Fitting a minibinder to a bacterial YCII-related protein

A methionine, with its long, flexible, sulfur-bearing side chain, sits near one end of a helical patch on a bacterial YCII-related domain-containing protein. From there the surface runs past a proline and other nonpolar residues into a stretch of charged ones. This patch is the target for an 88-residue helical minibinder.

Target sequence: MEATRVTREQVLEASKGMLQKQFYVVFSKPTNGIGPVMENVPVHLEHQRKIEREGILVAAGPHWTDDEKFWDGEGMFVIRASSTEQARELAAADPMHQCGARSFTVRPWLVNEGRLDLRIEFSTGKMTLD

Starting binder sequence: SLKETLKIIEKGGLSSEELVSIYLYLAREVAEALDEDTDDEEILELIMKSLELLRERAKEKGNKDVERYAKKAIKVHSEYVEKVDRRR

Predicted complex (target, then binder):
Amino acid sequence: MEATRVTREQVLEASKGMLQKQFYVVFSKPTNGIGPVMENVPVHLEHQRKIEREGILVAAGPHWTDDEKFWDGEGMFVIRASSTEQARELAAADPMHQCGARSFTVRPWLVNEGRLDLRIEFSTGKMTLD
Amino acid sequence: SLKETLKIIEKGGLSSEELVSIYLYLAREVAEALDEDTDDEEILELIMKSLELLRERAKEKGNKDVERYAKKAIKVHSEYVEKVDRRR
Repeated sequence: MEATRVTREQVLEASKGMLQKQFYVVFSKPTNGIGPVMENVPVHLEHQRKIEREGILVAAGPHWTDDEKFWDGEGMFVIRASSTEQARELAAADPMHQCGARSFTVRPWLVNEGRLDLRIEFSTGKMTLD
Repeated sequence: SLKETLKIIEKGGLSSEELVSIYLYLAREVAEALDEDTDDEEILELIMKSLELLRERAKEKGNKDVERYAKKAIKVHSEYVEKVDRRR
């Protein structure tokens, strides 16, 4: 009985015509301070480049502290998957998660709105993404 | 660049902040070499030299964290180099 809750189907119907592309957000946090995270940066970066090349990774990056001065080892990754279950399996394959330097959670995320502007200069080969 | 980074490490006199920054740069170079599956001997050697010297500079400074980070990165990189050498 979900008379007072809003279903996924209701949101999809209300946003029909928008992008409606579903991604999965992985929130990744240190389990034992930044030291183990720092130790595993090389293997983690290699993994992230691999899944970017494979088309799994949409975007990834560190979270700063709220004052924007420090990185305490936290990060967020947006990935493509067929389900939350598959997204957890993909995230678990990250060496940071396999070794336990970071733990993670996954949330499904529907992207309806947004804008990117791509500029390409023919004579220089420069590309700008806004 | 790797060559410029090696020169900076060779000069010495690095603060703990500088040691961390150099480690993060080299960690990225290790990751790129693995991802691109490079067999360029000069690049692989520059990465190894830089990591080994970074470890020495961190030890001289008493920075046990960066010393440990560099040691781990050396292990990762050397395992990759051995893999490349086996592909004869």

All structures and binding outcomes here are computed predictions, with no affinity measurements behind them.

In the starting design, binder helix 2 runs along the site. Its Y23 and L24 lie against target M38, its A27, V30, A31 and L34 cover the stretch from target V41 to E46, and its acidic E32, D35 and D36-position glutamate, E36, pair with target R49. Binder helix 4 adds R68 and Y69 near target E39, and V76 against target V43. A script chooses the substitutions, making each mutant from the best design so far, called the working design.

What does A73L do in binder helix 4?

Prediction: The mutant is far inferior by the score, and the starting design stays. The alanine only grazes target P42, and with leucine the binder cannot be placed reliably. There may be too little room here for a larger side chain.

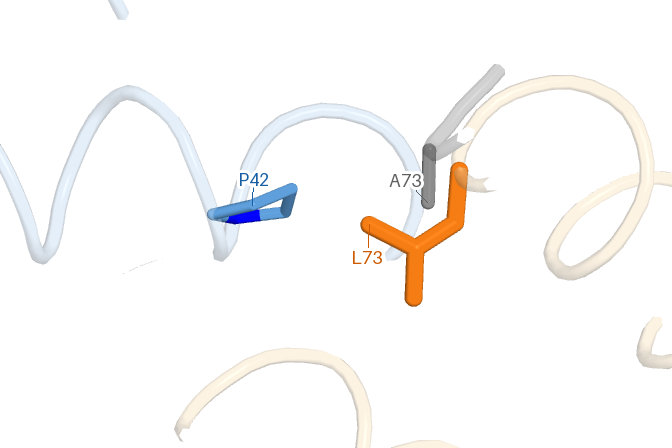
Binder substitution A73L beside target P42, with the old side chain in gray, the new one in orange and the target residue in blue. Throughout, dashed lines are the polar contacts of just the one model drawn; a bond that most other predictions lack is treated as absent in the text.

How do L24F and L34R fare together in binder helix 2?

Prediction: They are expected to improve binding, and both enter the working design. Binder F24 keeps the leucine's contact with target M38 and also reaches V41 and the loop residue W71. Binder R34 still rests against target E46 and now forms a salt bridge with it. A broader nonpolar contact and a matched charge are both plausible gains, though their shares cannot be separated.

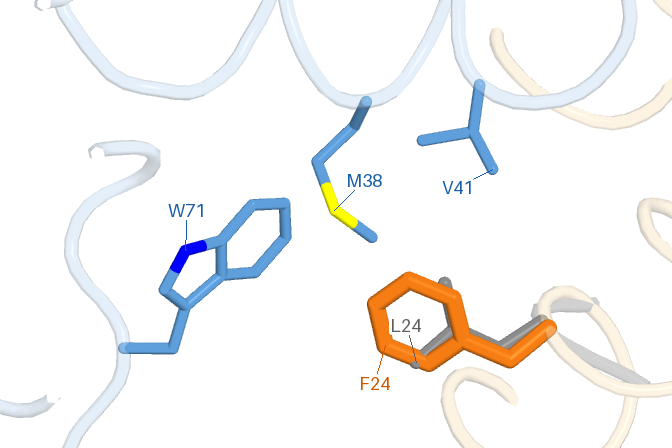
Binder substitution L24F with target M38, V41 and W71.

What follows from R68K and Y69F in binder helix 4?

Prediction: The pair is inferior by the score and is set aside. Binder K68 retains the salt bridge to target E39, and F69 touches target G35, M38 and E39 as the tyrosine does. These unchanged contacts do not explain the decline.

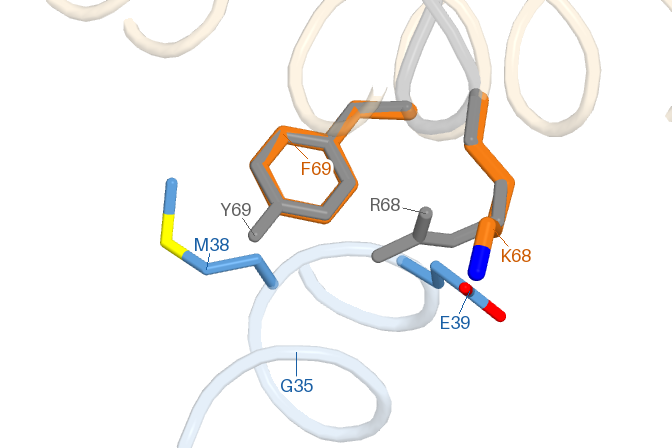
Binder substitutions Y69F and R68K with target G35, M38 and E39.

What happens with Y23V in binder helix 2?

Prediction: It is expected to impair binding greatly, so Y23 stays. The tyrosine lies against target M38 and hydrogen bonds to its backbone. Valine has neither the reach nor the hydroxyl, which may be why no dependable bound arrangement emerges.

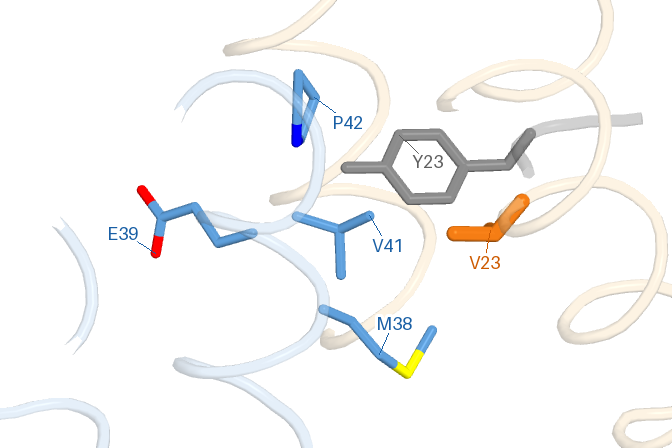
Binder substitution Y23V with target M38, E39, V41 and P42.

How does the binder respond to V66F in helix 4?

Prediction: This mutant is superior by the score and becomes the working design. The valine makes no consistent target contact, whereas phenylalanine reaches target M38. Binder A27 loses its contact with target V41, and binder K72 loses a hydrogen bond to target N40. Enclosing the methionine more fully appears to outweigh both losses.

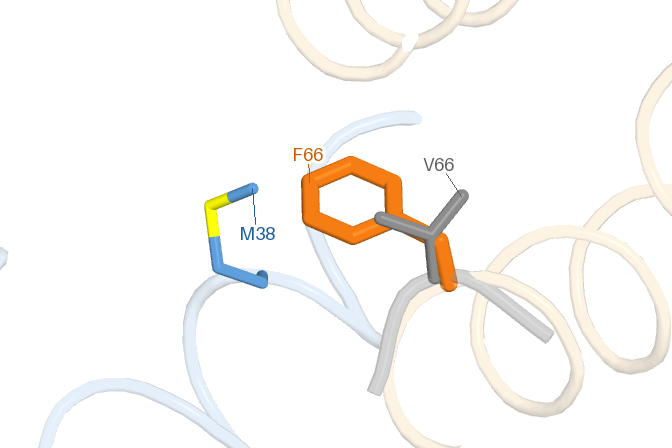
Binder substitution V66F with target M38.

What comes of R34A with D35Y in binder helix 2?

Prediction: Modelled binding is greatly impaired, and neither is kept. Binder A34 touches target E46 without the salt bridge. Binder Y35 lies against target R49, K50 and R53 and hydrogen bonds to R53, but gives up the aspartate's bridges to both arginines. Nearby, binder E32 trades packing for a salt bridge at target R49, and binder R28 leaves target L45. The net loss of charge pairing is a likely cause.

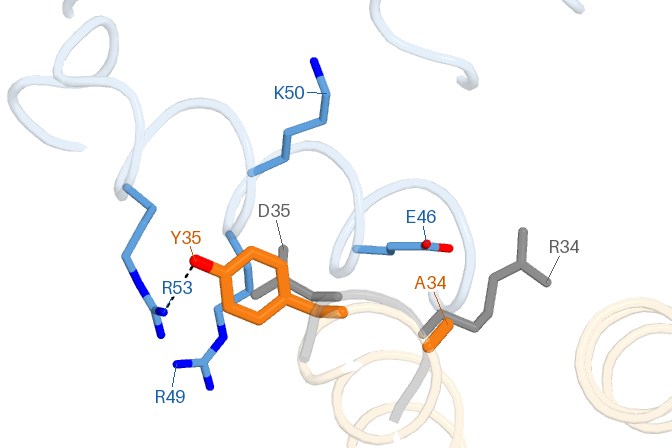
Binder substitutions D35Y and R34A with target E46, R49, K50 and R53.

What about A27I in binder helix 2 with K72R in helix 4?

Prediction: The mutant is far inferior by the score and is dropped. Binder I27 extends the alanine's contact with target P42 to V41 and L45, while R72 swaps the lysine's salt bridge with target E39 for a hydrogen bond to N40. Binder V76 gains target P42, but binder F24, R28 and V30 lose target V41, L45 and P42, respectively. The extra bulk may unseat its neighbors, or the missing bridge may matter.

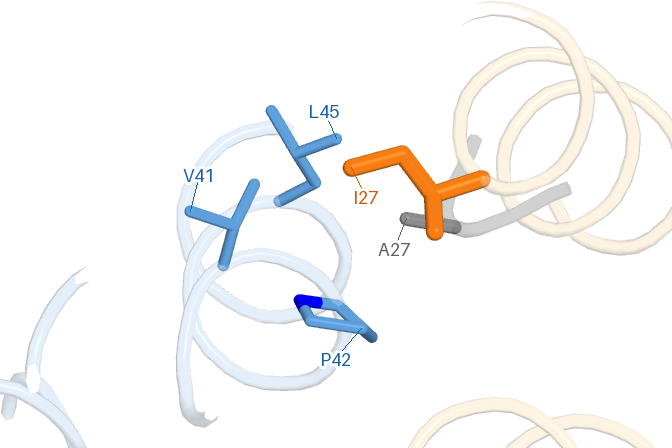
Binder substitution A27I with target V41, P42 and L45.

Where do D35A and E36D in binder helix 2 lead?

Prediction: Together they improve computed binding, and both are carried forward. Binder A35 gives up the aspartate's salt bridges but nestles against target E46, R49 and K50, with its backbone hydrogen bonding to R53. Binder D36 lies against target R49 and bridges to both R49 and R53, where the glutamate pairs only with R49. Binder E32 also gains a bridge to target R49. The charge pairing seems to move one position along, leaving a small residue to fit closely.

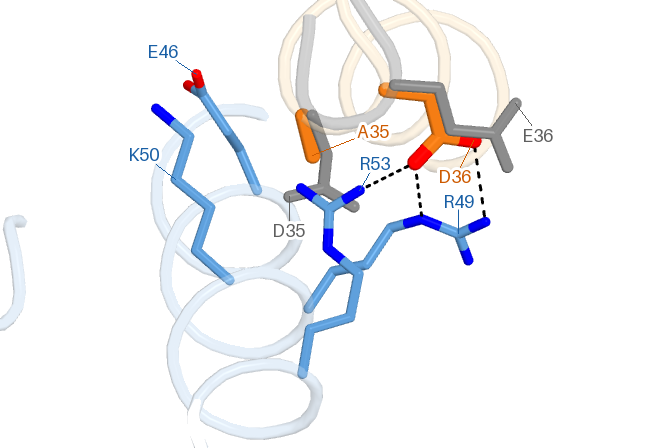
Binder substitutions D35A and E36D with target E46, R49, K50 and R53.

How does the binder fare with R34L and Y69F?

Prediction: By the score it is far inferior, so the working design stands. Binder L34 touches target E46 but cannot pair with its charge, while F69 keeps the tyrosine's partners. Binder A35 also loses target K50, and binder K72 loses target E39. The missing bridge is a reasonable suspect, although Y69F may contribute.

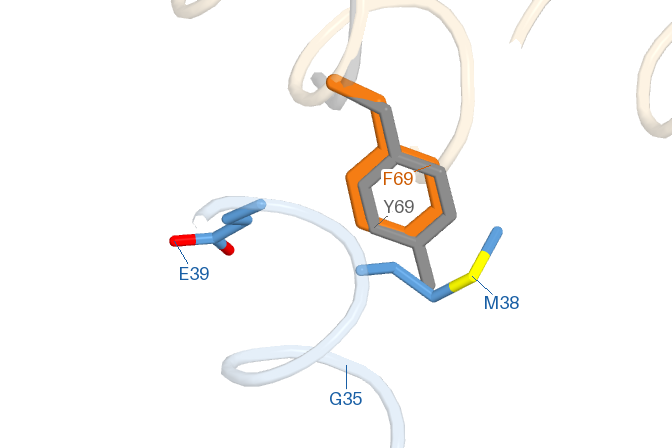
Binder substitution Y69F with target G35, M38 and E39.

What does K3R do in binder helix 1?

Prediction: The mutant is about level by the score, and K3 is retained. Neither side chain makes a lasting contact with the target, and the positive charge is preserved.

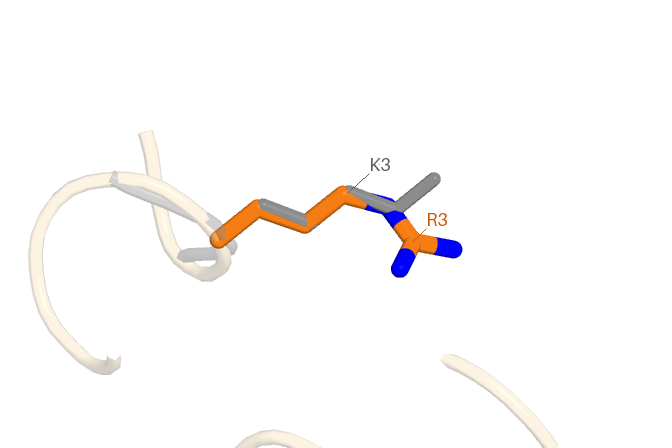
Binder substitution K3R, with no target residue close enough to be drawn.

What happens when binder helix 2 takes A27L and A35W?

Prediction: The pair is expected to impair binding severely and is discarded. The alanines sit against target P42 and the E46, R49 and K50 cluster, respectively, and the mutant has no convincing placement. Crowding at either spot could be responsible.

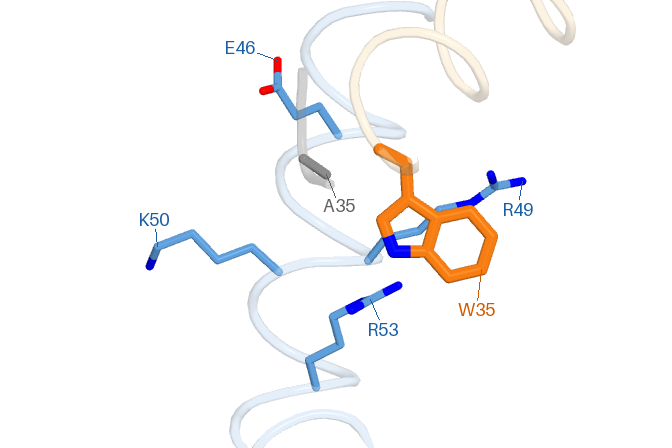
Binder substitution A35W with target E46, R49, K50 and R53.

How does Y23L affect the binder?

Prediction: It is far inferior by the score, and the tyrosine remains. Leucine only brushes target M38 and cannot make the hydrogen bond to its backbone, while binder A35 loses target E46. Taken with Y23V, this suggests that nonpolar character alone is insufficient here.

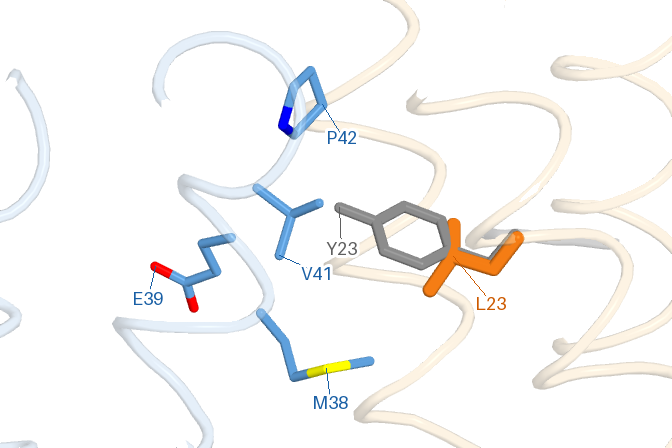
Binder substitution Y23L with target M38, E39, V41 and P42.

What is the effect of Y23R with Y69P in the binder?

Prediction: Computed binding is greatly impaired, and neither is adopted. Both tyrosines beside target M38 are gone, and no reliable complex results. Proline can also disrupt a helix, so the damage may extend to the binder's fold.

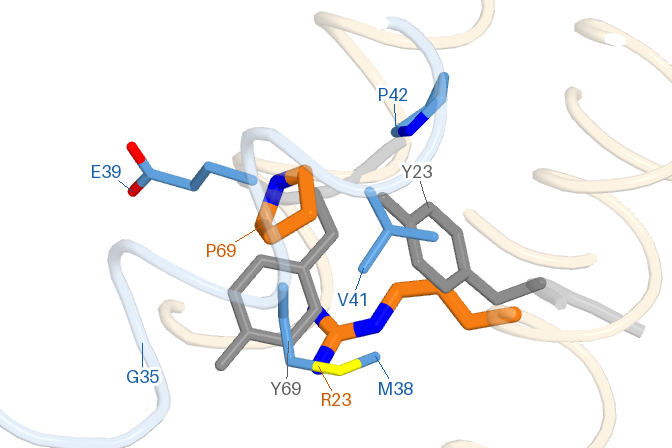
Binder substitutions Y69P and Y23R with target G35, M38, E39, V41 and P42.

What do E32L and R34I bring to binder helix 2?

Prediction: The result is far inferior by the score and is left behind. Binder L32 and I34 still touch target R49 and E46, respectively, but both salt bridges vanish, and binder V30 loses target P42. Simple contact seems a poor replacement for complementary charge.

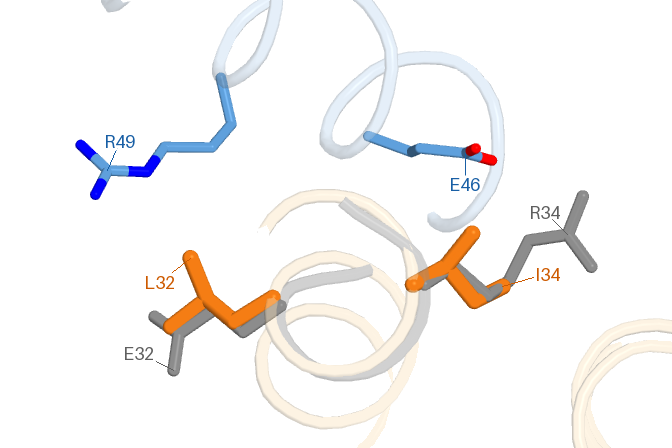
Binder substitutions R34I and E32L with target E46 and R49.

And R34Y on its own in the binder?

Prediction: This is expected to impair binding sharply, so R34 stays. The arginine pairs with target E46, whereas the tyrosine mutant cannot be positioned with confidence. Lost charge, the bulky ring or both could account for that.

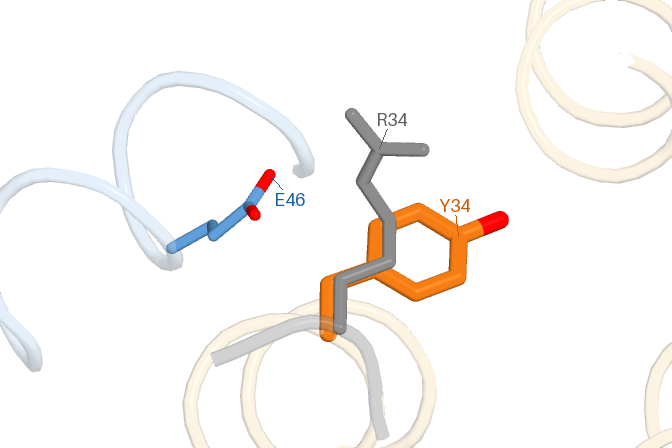
Binder substitution R34Y with target E46.

How do V30Y in binder helix 2 and Y69S in helix 4 turn out?

Prediction: The mutant is far inferior by the score and is not kept. Binder Y30 touches target P42 as the valine does, and binder Y23 now joins it. However, S69 keeps only target E39, losing G35 and M38, and binder F66 and A35 lose target M38 and E46, respectively. Uncovering the methionine is a plausible cost, though neither substitution is tested alone.

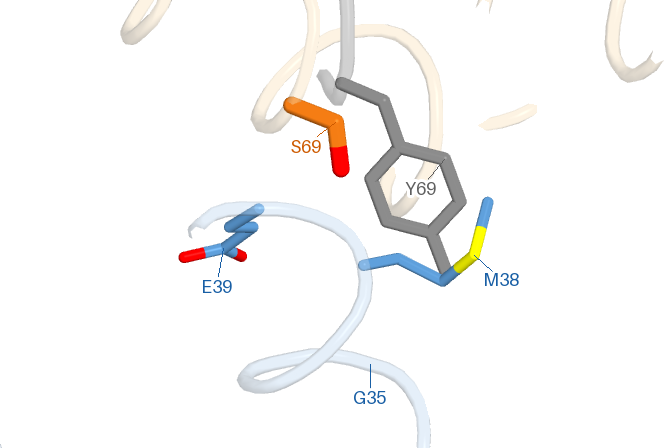
Binder substitution Y69S with target G35, M38 and E39.

What results from A35V with K72A in the binder?

Prediction: They impair modelled binding, leaving the working design as it is. Binder V35 touches target E46, R49 and R53 but lacks the alanine's K50 contact and backbone hydrogen bond, and binder D36 loses its bridge to target R49. Binder A72 still touches target E39. The contacts hint at a disturbed fit around position 35, without clearing K72A.

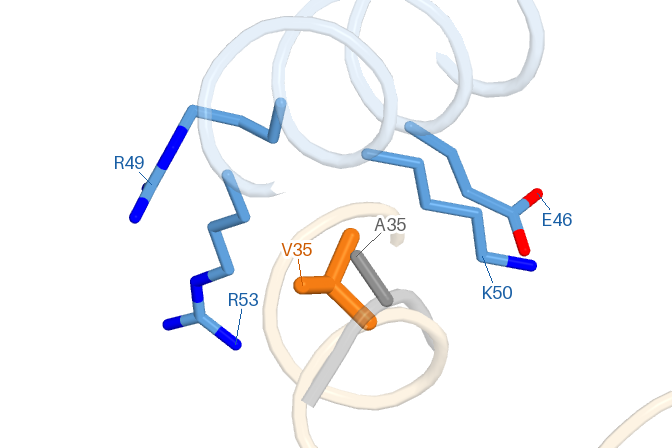
Binder substitution A35V with target E46, R49, K50 and R53.

How does a binder with E32D and R34L compare?

Prediction: It is inferior by the score, and both substitutions are dropped. The shorter D32 keeps the salt bridge to target R49 but no longer lies against it. Binder L34 loses the bridge to target E46, and binder A35 loses target E46 and K50, suggesting a looser fit at the charged end.

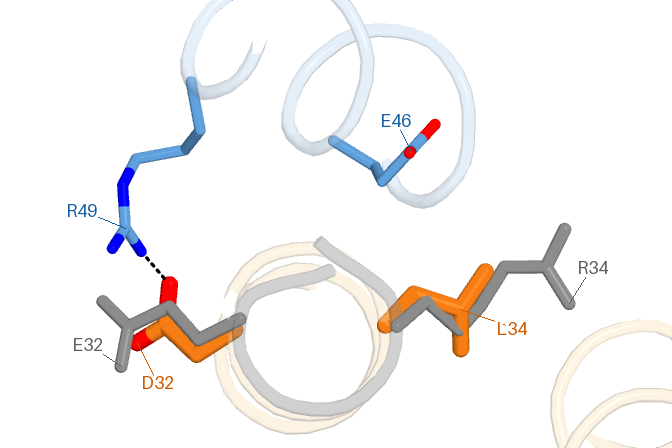
Binder substitutions R34L and E32D with target E46 and R49.

What do A35W and Y69M do to the binder?

Prediction: They are expected to impair binding greatly and are not retained. A small residue facing the target's charged end and a ring beside target M38 change at once, and no trustworthy bound structure emerges. There are therefore no new contacts to show which matters more.

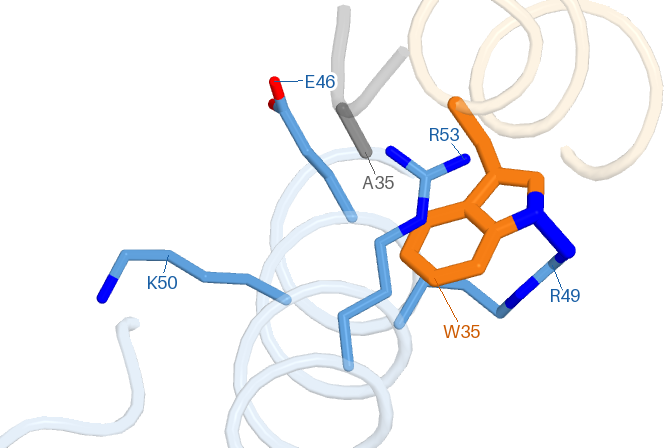
Binder substitution A35W with target E46, R49, K50 and R53.

The best design overall carries L24F, L34R, D35A, E36D and V66F. It is far superior to the start by the score, and its interface is predicted with confidence.

Final binder sequence: SLKETLKIIEKGGLSSEELVSIYFYLAREVAEARADDTDDEEILELIMKSLELLRERAKEKGNKDFERYAKKAIKVHSEYVEKVDRRR

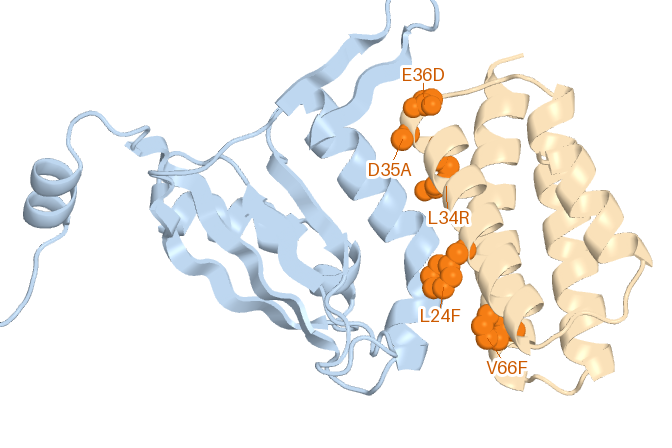
The whole final complex, with the target in pale blue, the binder in pale orange and the side chains that differ from the start as orange spheres.

For this target, the predictions favor aromatic side chains gathered around its M38: binder Y23, F24, F66 and Y69, with Y23 also hydrogen bonding to the target backbone. Single substitutions support Y23 and F66 most directly. At the charged end, they favor binder R34 opposite target E46, and acidic E32 and D36 opposite target R49, with D36 also reaching R53. Binder R68 supplies a matching charge for target E39.

Where the helices approach closely, the predictions favor alanine at binder positions 27, 35 and 73, although the evidence for the first two comes from paired substitutions. They argue against adding bulk at those positions, replacing the rings around target M38, or trading the charged residues at binder positions 32 and 34 for uncharged ones.